The target is a YtxH domain-containing protein from Flavobacteriaceae.

Target sequence: MKKTVFTLAMLFALSTSFVSCREEANKAEDKMEQAEENMEDAADDMEDAAEDAANDMEDAAEDTENSLKNAVNETGDAIENAANETGDAIENAANETGEAVNKAAKEVKETVDGDK

Starting binder: SEELRRVRRRIIRVMELIRKTLRRLDRVEGILRRMLARLPDPDSEIAQMLRRNIRKAERSQRFDRSGLRFLRSQLDLVEAAIRANQ

Computed backbone of the complex, before any changes:
Amino acid sequence: MKKTVFTLAMLFALSTSFVSCREEANKAEDKMEQAEENMEDAADDMEDAAEDAANDMEDAAEDTENSLKNAVNETGDAIENAANETGDAIENAANETGEAVNKAAKEVKETVDGDK
Amino acid sequence: SEELRRVRRRIIRVMELIRKTLRRLDRVEGILRRMLARLPDPDSEIAQMLRRNIRKAERSQRFDRSGLRFLRSQLDLVEAAIRANQ
Repeated sequence: MKKTVFTLAMLFALSTSFVSCREEANKAEDKMEQAEENMEDAADDMEDAAEDAANDMEDAAEDTENSLKNAVNETGDAIENAANETGDAIENAANETGEAVNKAAKEVKETVDGDK
Repeated sequence: SEELRRVRRRIIRVMELIRKTLRRLDRVEGILRRMLARLPDPDSEIAQMLRRNIRKAERSQRFDRSGLRFLRSQLDLVEAAIRANQ
């Protein structure tokens, strides 16, 4: 059991090449909640921007080329922002995972040492 | 422990949000492709902007799929840690 938890922590450390590992558990929890909200908002904004651009194109018999370009640019910015918010949510989830696994490993060690 | 189970729930929630975002990206790409198909000049500045955005959406989908694979491995680690602590 103790080896298994330590092995899992090591595997977690090796698998975090996708994201950086850092920060205390409490800050990770707060960041994760914010990241979830930001991710949902960004995904909604992305779809709304694309629908607005399509509607502008349908409606714009005379709406200016600049207005349509702005709507298309906003769609591109929203796609990029959604990707960034998704990356933040993944990073925060990875950090919470590492903190929880490390805490569990320490609790097992303290229990075994106390029994000695 | 409670913390490990809380983290498991958060990973599952993020994976659900990523799947939802993937569906929205697919819809956005469809919208962008329909706009591109309607443009009379395929070499216009707007056509070029639409193609760039389609490529951005495709890159974002690939990133999100990689994120799902990564989070699935994290979910497996947390579940194994939960079993080890029982």

Every structure and every shift in binding described here comes from prediction, not measurement.

## Variant 1: T21→V + L77→V

Binder T21 grazes target M39, A43 and M46, while binder L77 makes no consistent contact. Predicted binding is essentially unchanged, so the starting design stays. Both valines only brush the target, which probably explains why they matter so little.

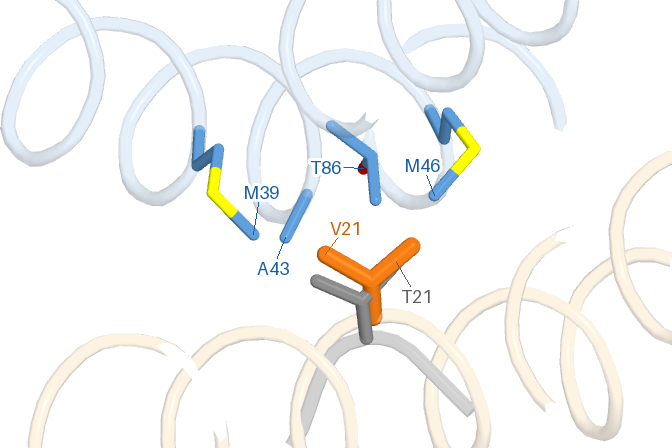
T21→V near target M39, A43, M46 and T86, with the old side chain gray, the new one orange and target residues blue. In every panel, a dashed line is a polar contact in that particular model; only those that persist from model to model count as bonds in the text.

## Variant 2: R10→A + R24→M + M49→W

R10 forms salt bridges with target E33, E36 and E96, R24 with target D44 and E47, and M49 lies against target K69, V72 and N73. The result is a large predicted loss. The complex cannot be modelled reliably, so lost charge pairs and the bulk of tryptophan are only possible causes.

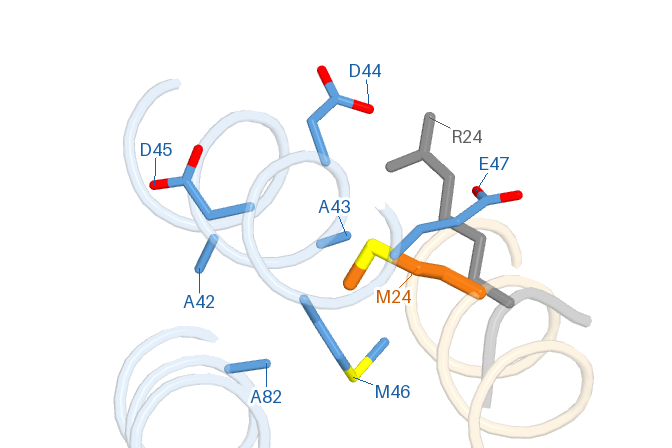
R24→M, with the variant overlaid on the earlier pose, near target A43, D44, M46 and E47.

## Variant 3: L25→A + E45→K + A81→L

L25 rests on target M46, E45 pairs with target K69, and A81 just reaches target V101. This combination is computed to be unfavorable. L81 settles against target V101, but A25 and K45 lose touch with the target. Putting a lysine opposite another lysine in place of a salt bridge is a plausible cost.

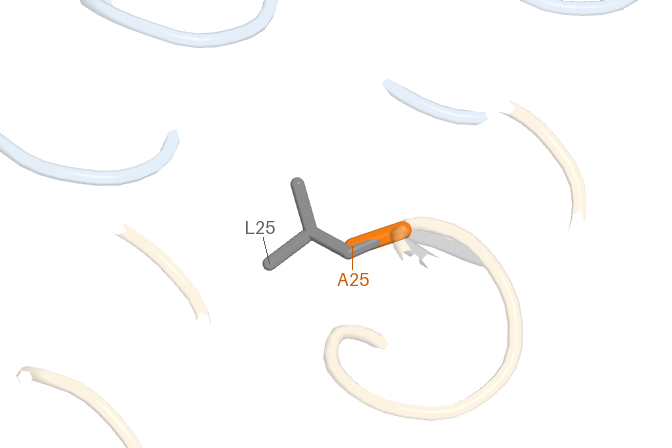
L25→A, with the old binder overlaid on the new pose and no target residue near enough to draw.

## Variant 4: V7→A + R24→K + S60→A

V7 contacts target E96 and T97, R24 bridges target D44 and E47, and S60 skims target I79 and A83. Predicted binding holds level, and the changes are not kept. K24 preserves both salt bridges and A7 still meets target E96, so the replacements seem to do much the same job.

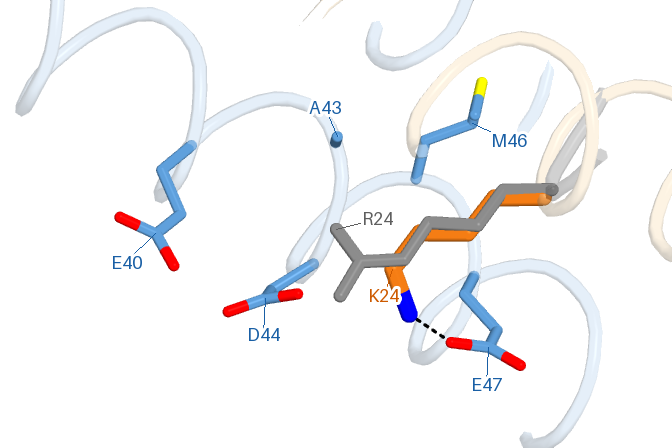
R24→K beside target A43, D44 and E47.

## Variant 5: E16→R + T21→I + N85→H

E16 has no regular partner, T21 lightly touches target M39, A43 and M46, and N85 grazes target A104 and V108. There is no clear predicted gain or loss, and the start is retained. I21 sits more firmly on target M39 and A43, and H85 hydrogen-bonds to target E107. Losses elsewhere, including binder R10's bridge to target E96, may offset this.

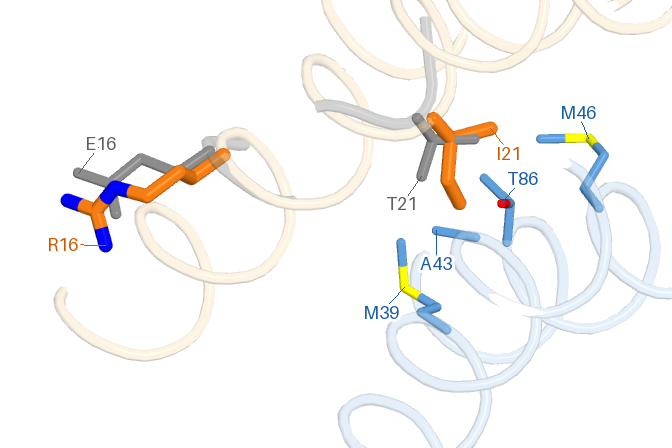
T21→I and E16→R, with target M39, A43, M46 and T86.

## Variant 6: L17→K + I46→Q

L17 lies along target E36 and M39, and I46 against target L68 and K69. The pair gives a predicted loss. K17 keeps its neighbors and adds a salt bridge to target E40, whereas Q46 trades its packing for a hydrogen bond to target E65. I suspect the lost hydrophobic contact, since an exposed hydrogen bond must compete with water.

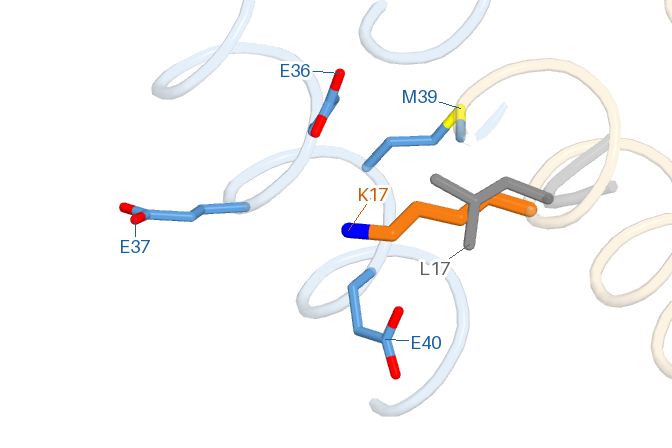
L17→K among target E36, E37, M39 and E40.

## Variant 7: L25→G + L32→Q + R38→K

L25 touches target M46, L32 brushes target T75 and I79, and R38 pairs with target E58. Computed binding stays about the same, and nothing is carried forward. All three replacements make only glancing contact. That even glycine is tolerated at binder position 25 suggests the predicted loss in variant 3 owes more to its other changes.

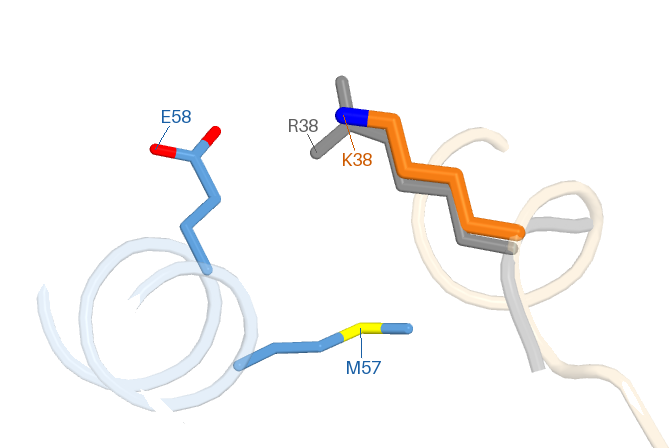
R38→K next to target M57 and E58.

## Variant 8: M35→Y + L39→V

M35 covers target A53, A54 and M57, and L39, in the binder's loop, also meets that methionine. Together the changes are computed to be unfavorable. Y35 contacts target M57 and L68 but leaves the alanines, V39 disengages, and binder V28 loses target M46 and I79. A rigid ring may fit poorly here, and valine may be too short.

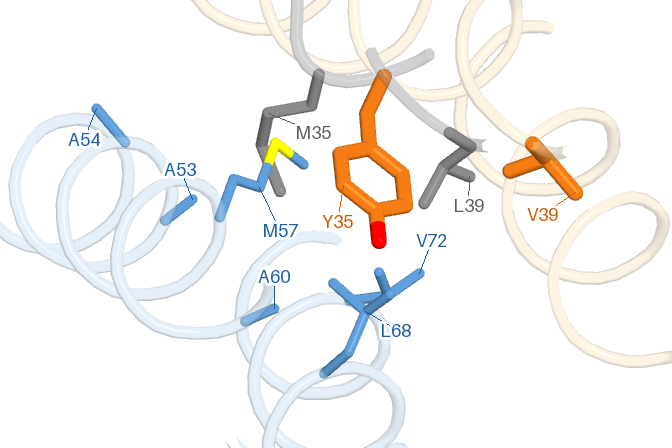
M35→Y and L39→V around target A53, A54, M57 and L68.

## Variant 9: R10→H + K20→R

R10 pairs with target E33, E36 and E96, while K20 only grazes target E40. A predicted gain makes this the best design so far, and both changes carry forward. H10 nestles against target M32, E36 and A93 and hydrogen-bonds to E36 and N92, while binder R20 bridges to target E40. A compact polar ring may suit this site better than a long charged chain, although either change could be responsible.

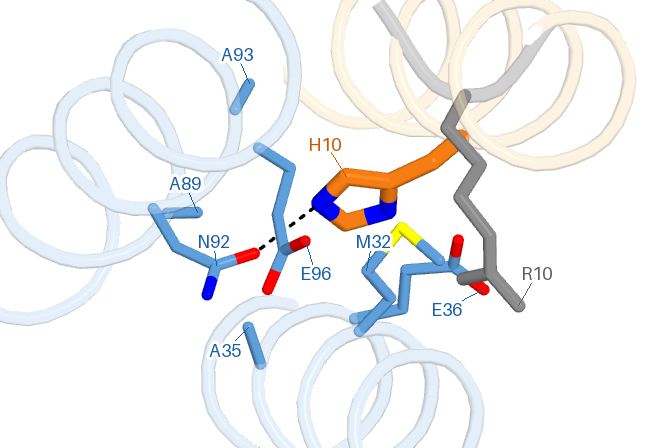
R10→H among target M32, E36, N92, A93 and E96.

## Variant 10: R24→L + I46→L + D64→H

R24 contacts target A43 and bridges D44 and E47, binder I46 meets target L68 and K69, and D64 skims target T86. The set is computed to be favorable and becomes the best design so far.

L24 lies against target A43 and E47, L46 additionally reaches target V72, and H64 rests on target A83 and T86, hydrogen-bonding to the latter. Binder R20 switches from target E40 to D44, perhaps covering for the missing arginine. Better packing is the likely benefit, with no single change isolated.

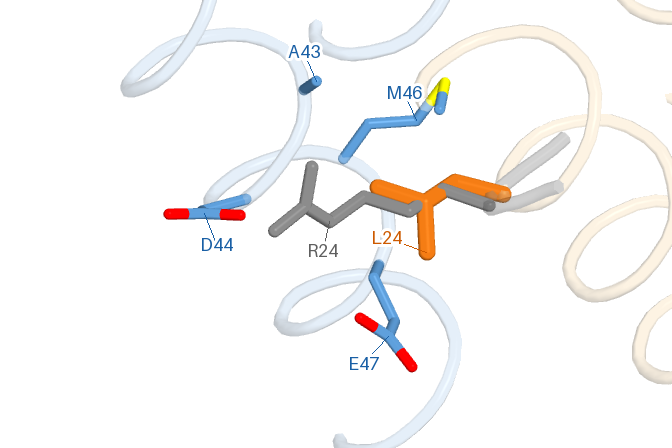
R24→L beside target A43, D44, M46 and E47.

## Variant 11: H10→Q + M35→V + N85→L

H10 hydrogen-bonds to target E36 and N92, M35 contacts target A53 and M57, and N85 brushes target A104 and V108. A predicted loss follows. Q10 retains only target M32, V35 exchanges target A53 for L68, and L85 meets target A104. Losing the histidine's hydrogen bonds and much of its packing probably contributes.

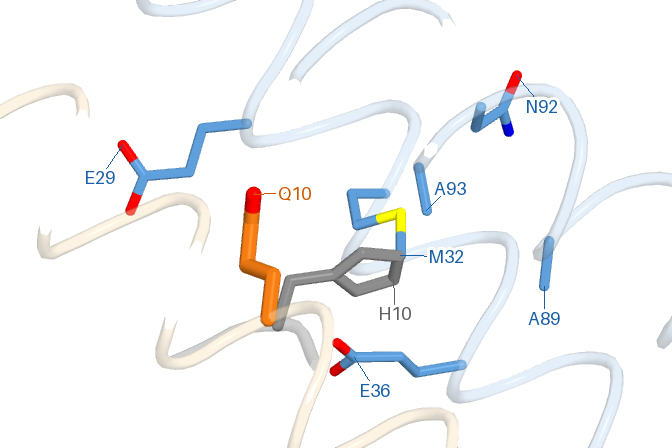
H10→Q near target M32, E36, N92 and A93.

## Variant 12: R13→Y + L71→V + L77→N

R13 bridges to target E40, L71 sits on target I90, and L77 now contacts target V101. These changes are computed to be unfavorable. Y13 replaces the salt bridge with a hydrogen bond, V71 keeps its partner, and N77 makes only faint contact. Binder H10 also loses its bond to target N92, so the cost may be spread over several sites.

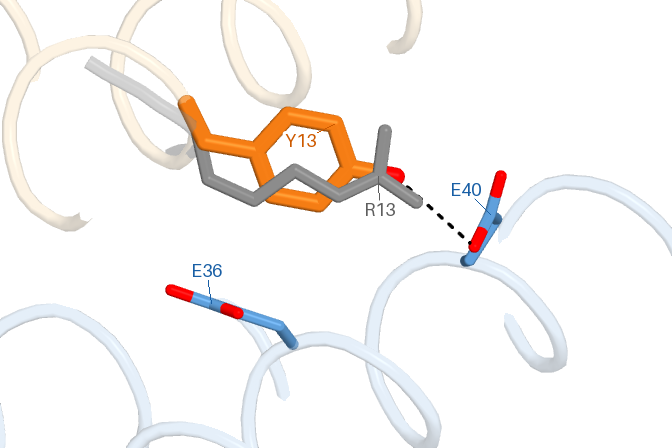
R13→Y with target E36 and E40.

## Variant 13: H10→F + R38→Y + V78→Q

H10 bonds to target E36 and N92, R38 grazes target M57 and E58, and V78 touches target T97. Here the predicted loss is large. F10 occupies the histidine's site without its hydrogen bonds, suggesting that a ring alone is insufficient. Q78 still meets target T97, but Y38 finds no partner and packing near the binder's loop thins, which may also matter.

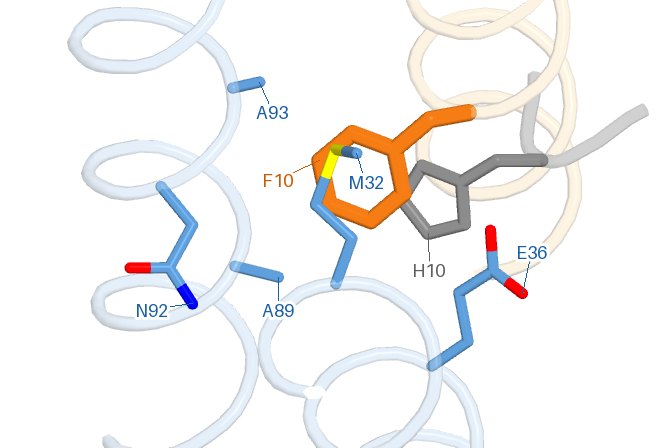
H10→F among target M32, E36, N92 and A93.

## Variant 14: I11→V + L25→M + L71→F

I11 lightly touches target A93 and T97, L25 meets target M46, and L71 meets target I90. The variant is computed to be strongly unfavorable. No trustworthy arrangement of the chains emerges, so contacts cannot explain it. Crowding by the phenylalanine is only a guess.

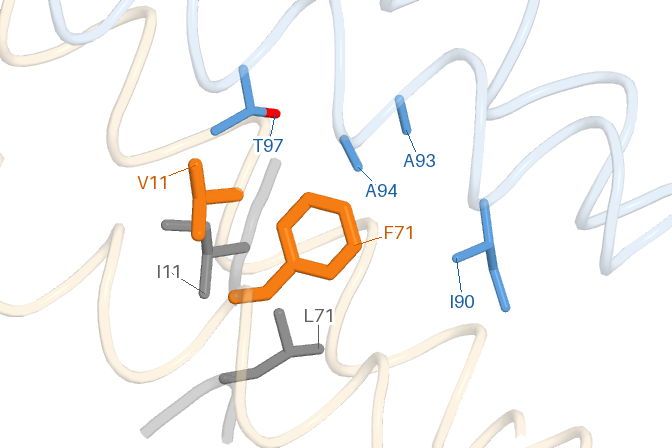
L71→F and I11→V, with target I90, A93, A94 and T97.

## Variant 15: T21→I + M35→L + E58→D

T21 skims target M39, A43 and M46, M35 lies on target A53 and M57, and binder E58 has no lasting contact. The three bring a predicted gain and join the best design so far.

I21 now meets target A82, L35 keeps target M57, and D58 remains unengaged. Binder V14, R20 and V28 pick up target M39, A43 and T75, respectively. Since T21→I brings no net predicted gain in variant 5, the benefit may depend on the surrounding changes and a resettling of the helices.

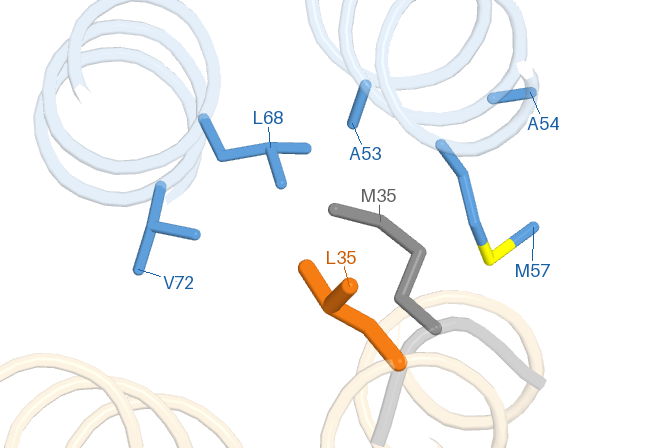
M35→L near target A53, A54, M57, L68 and V72.

## Variant 16: R20→A + R34→V

R20 now lies over target A43 and bridges D44 and E47, while binder R34 just reaches target M57. Replacing both arginines produces a predicted loss. A20 merely brushes target E36, and V34 has no consistent contact. The likeliest cause is the loss of binder R20's pairing with that acidic patch.

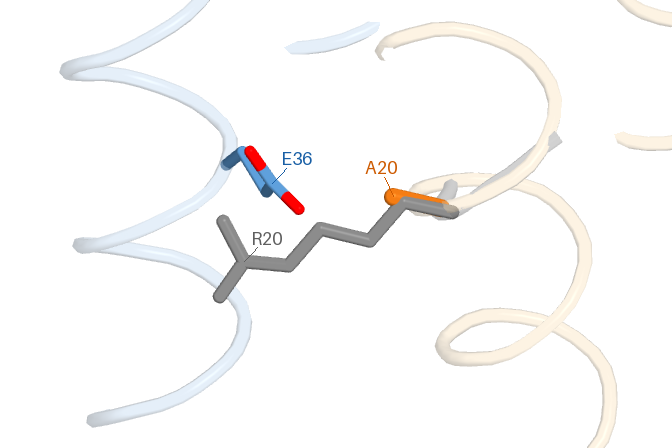
R20→A near target E36, with the old binder overlaid on the new pose.

## Variant 17: A57→L + F63→L + F70→D

A57 grazes target I79, F63 covers target A83, T86 and G87, and F70 covers target I90 and A94. The outcome is a large predicted loss, with no dependable model of the complex. Small target residues leave room for broad rings, and aspartate is costly to bury, so removing the phenylalanines is a reasonable but unconfirmed explanation.

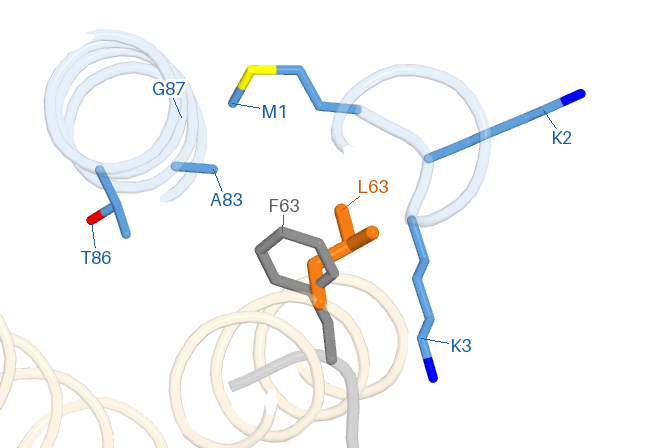
F63→L with target residues including A83, T86 and G87.

## Variant 18: V28→L + L46→V + H64→R

V28 contacts target M46 and T75, L46 contacts target L68 and K69, and H64 sits on target A83 and T86. This set is computed to be highly unfavorable and is not kept.

L28 trades target M46 for A50 and I79, V46 trades target L68 for E65, and R64 keeps the histidine's contacts while adding a backbone hydrogen bond to target A82. Binder E45 also ends up near target E65. Shifted packing and charge repulsion may contribute, though the contacts do not fully explain the size of the effect.

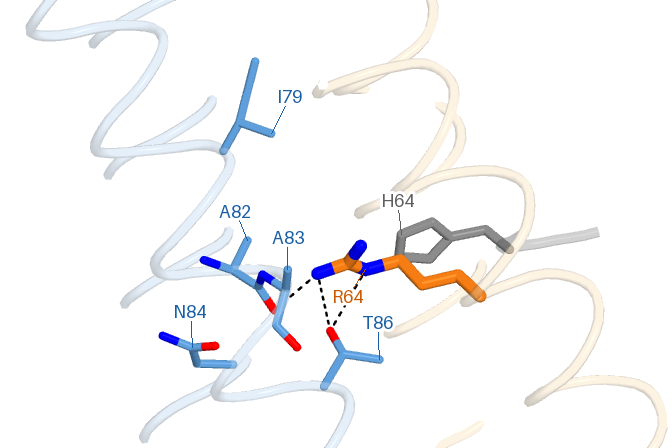
H64→R beside target I79, A82, A83 and T86.

## The final design

The best design overall is variant 15, a large predicted gain over the start. It carries R10→H + K20→R + T21→I + R24→L + M35→L + I46→L + E58→D + D64→H, and its interface is modelled with confidence.

Final binder: SEELRRVRRHIIRVMELIRRILRLLDRVEGILRRLLARLPDPDSELAQMLRRNIRKADRSQRFHRSGLRFLRSQLDLVEAAIRANQ

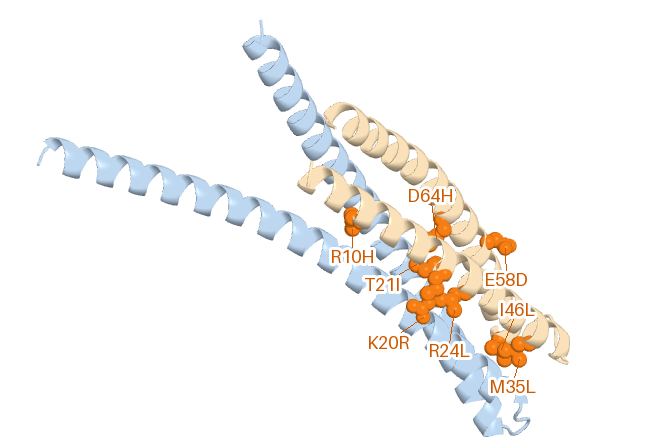
The whole final complex, with the target pale blue, the binder pale orange and side chains that differ from the start as orange spheres.

The predictions favor a long hydrophobic face edged with complementary charges, though each preference is inferred from changes made in groups. On the binder's first helix, aliphatic side chains at 14, 17, 24, 28, 31 and 35 follow the target's methionines and alanines from M39 to M57. Position 10 favors histidine, which both packs and hydrogen-bonds, and arginines at 13 and 20 meet target E40, D44 and E47.

On the second helix, the predictions favor an acid at 45 opposite target K69, leucine at 46 against target L68, histidine at 64 on target T86, and phenylalanines at 63 and 70 with leucine at 71 along target A83 to A94.

They argue against removing binder H10's hydrogen bonds or R20's charge, reversing the charge at 45, using valine at 35 or 46, and putting polar side chains at 46 or 70. Added aromatic bulk at 35, 49 or 71 also accompanies predicted losses. Close fit appears to matter more to this target than simply accumulating salt bridges.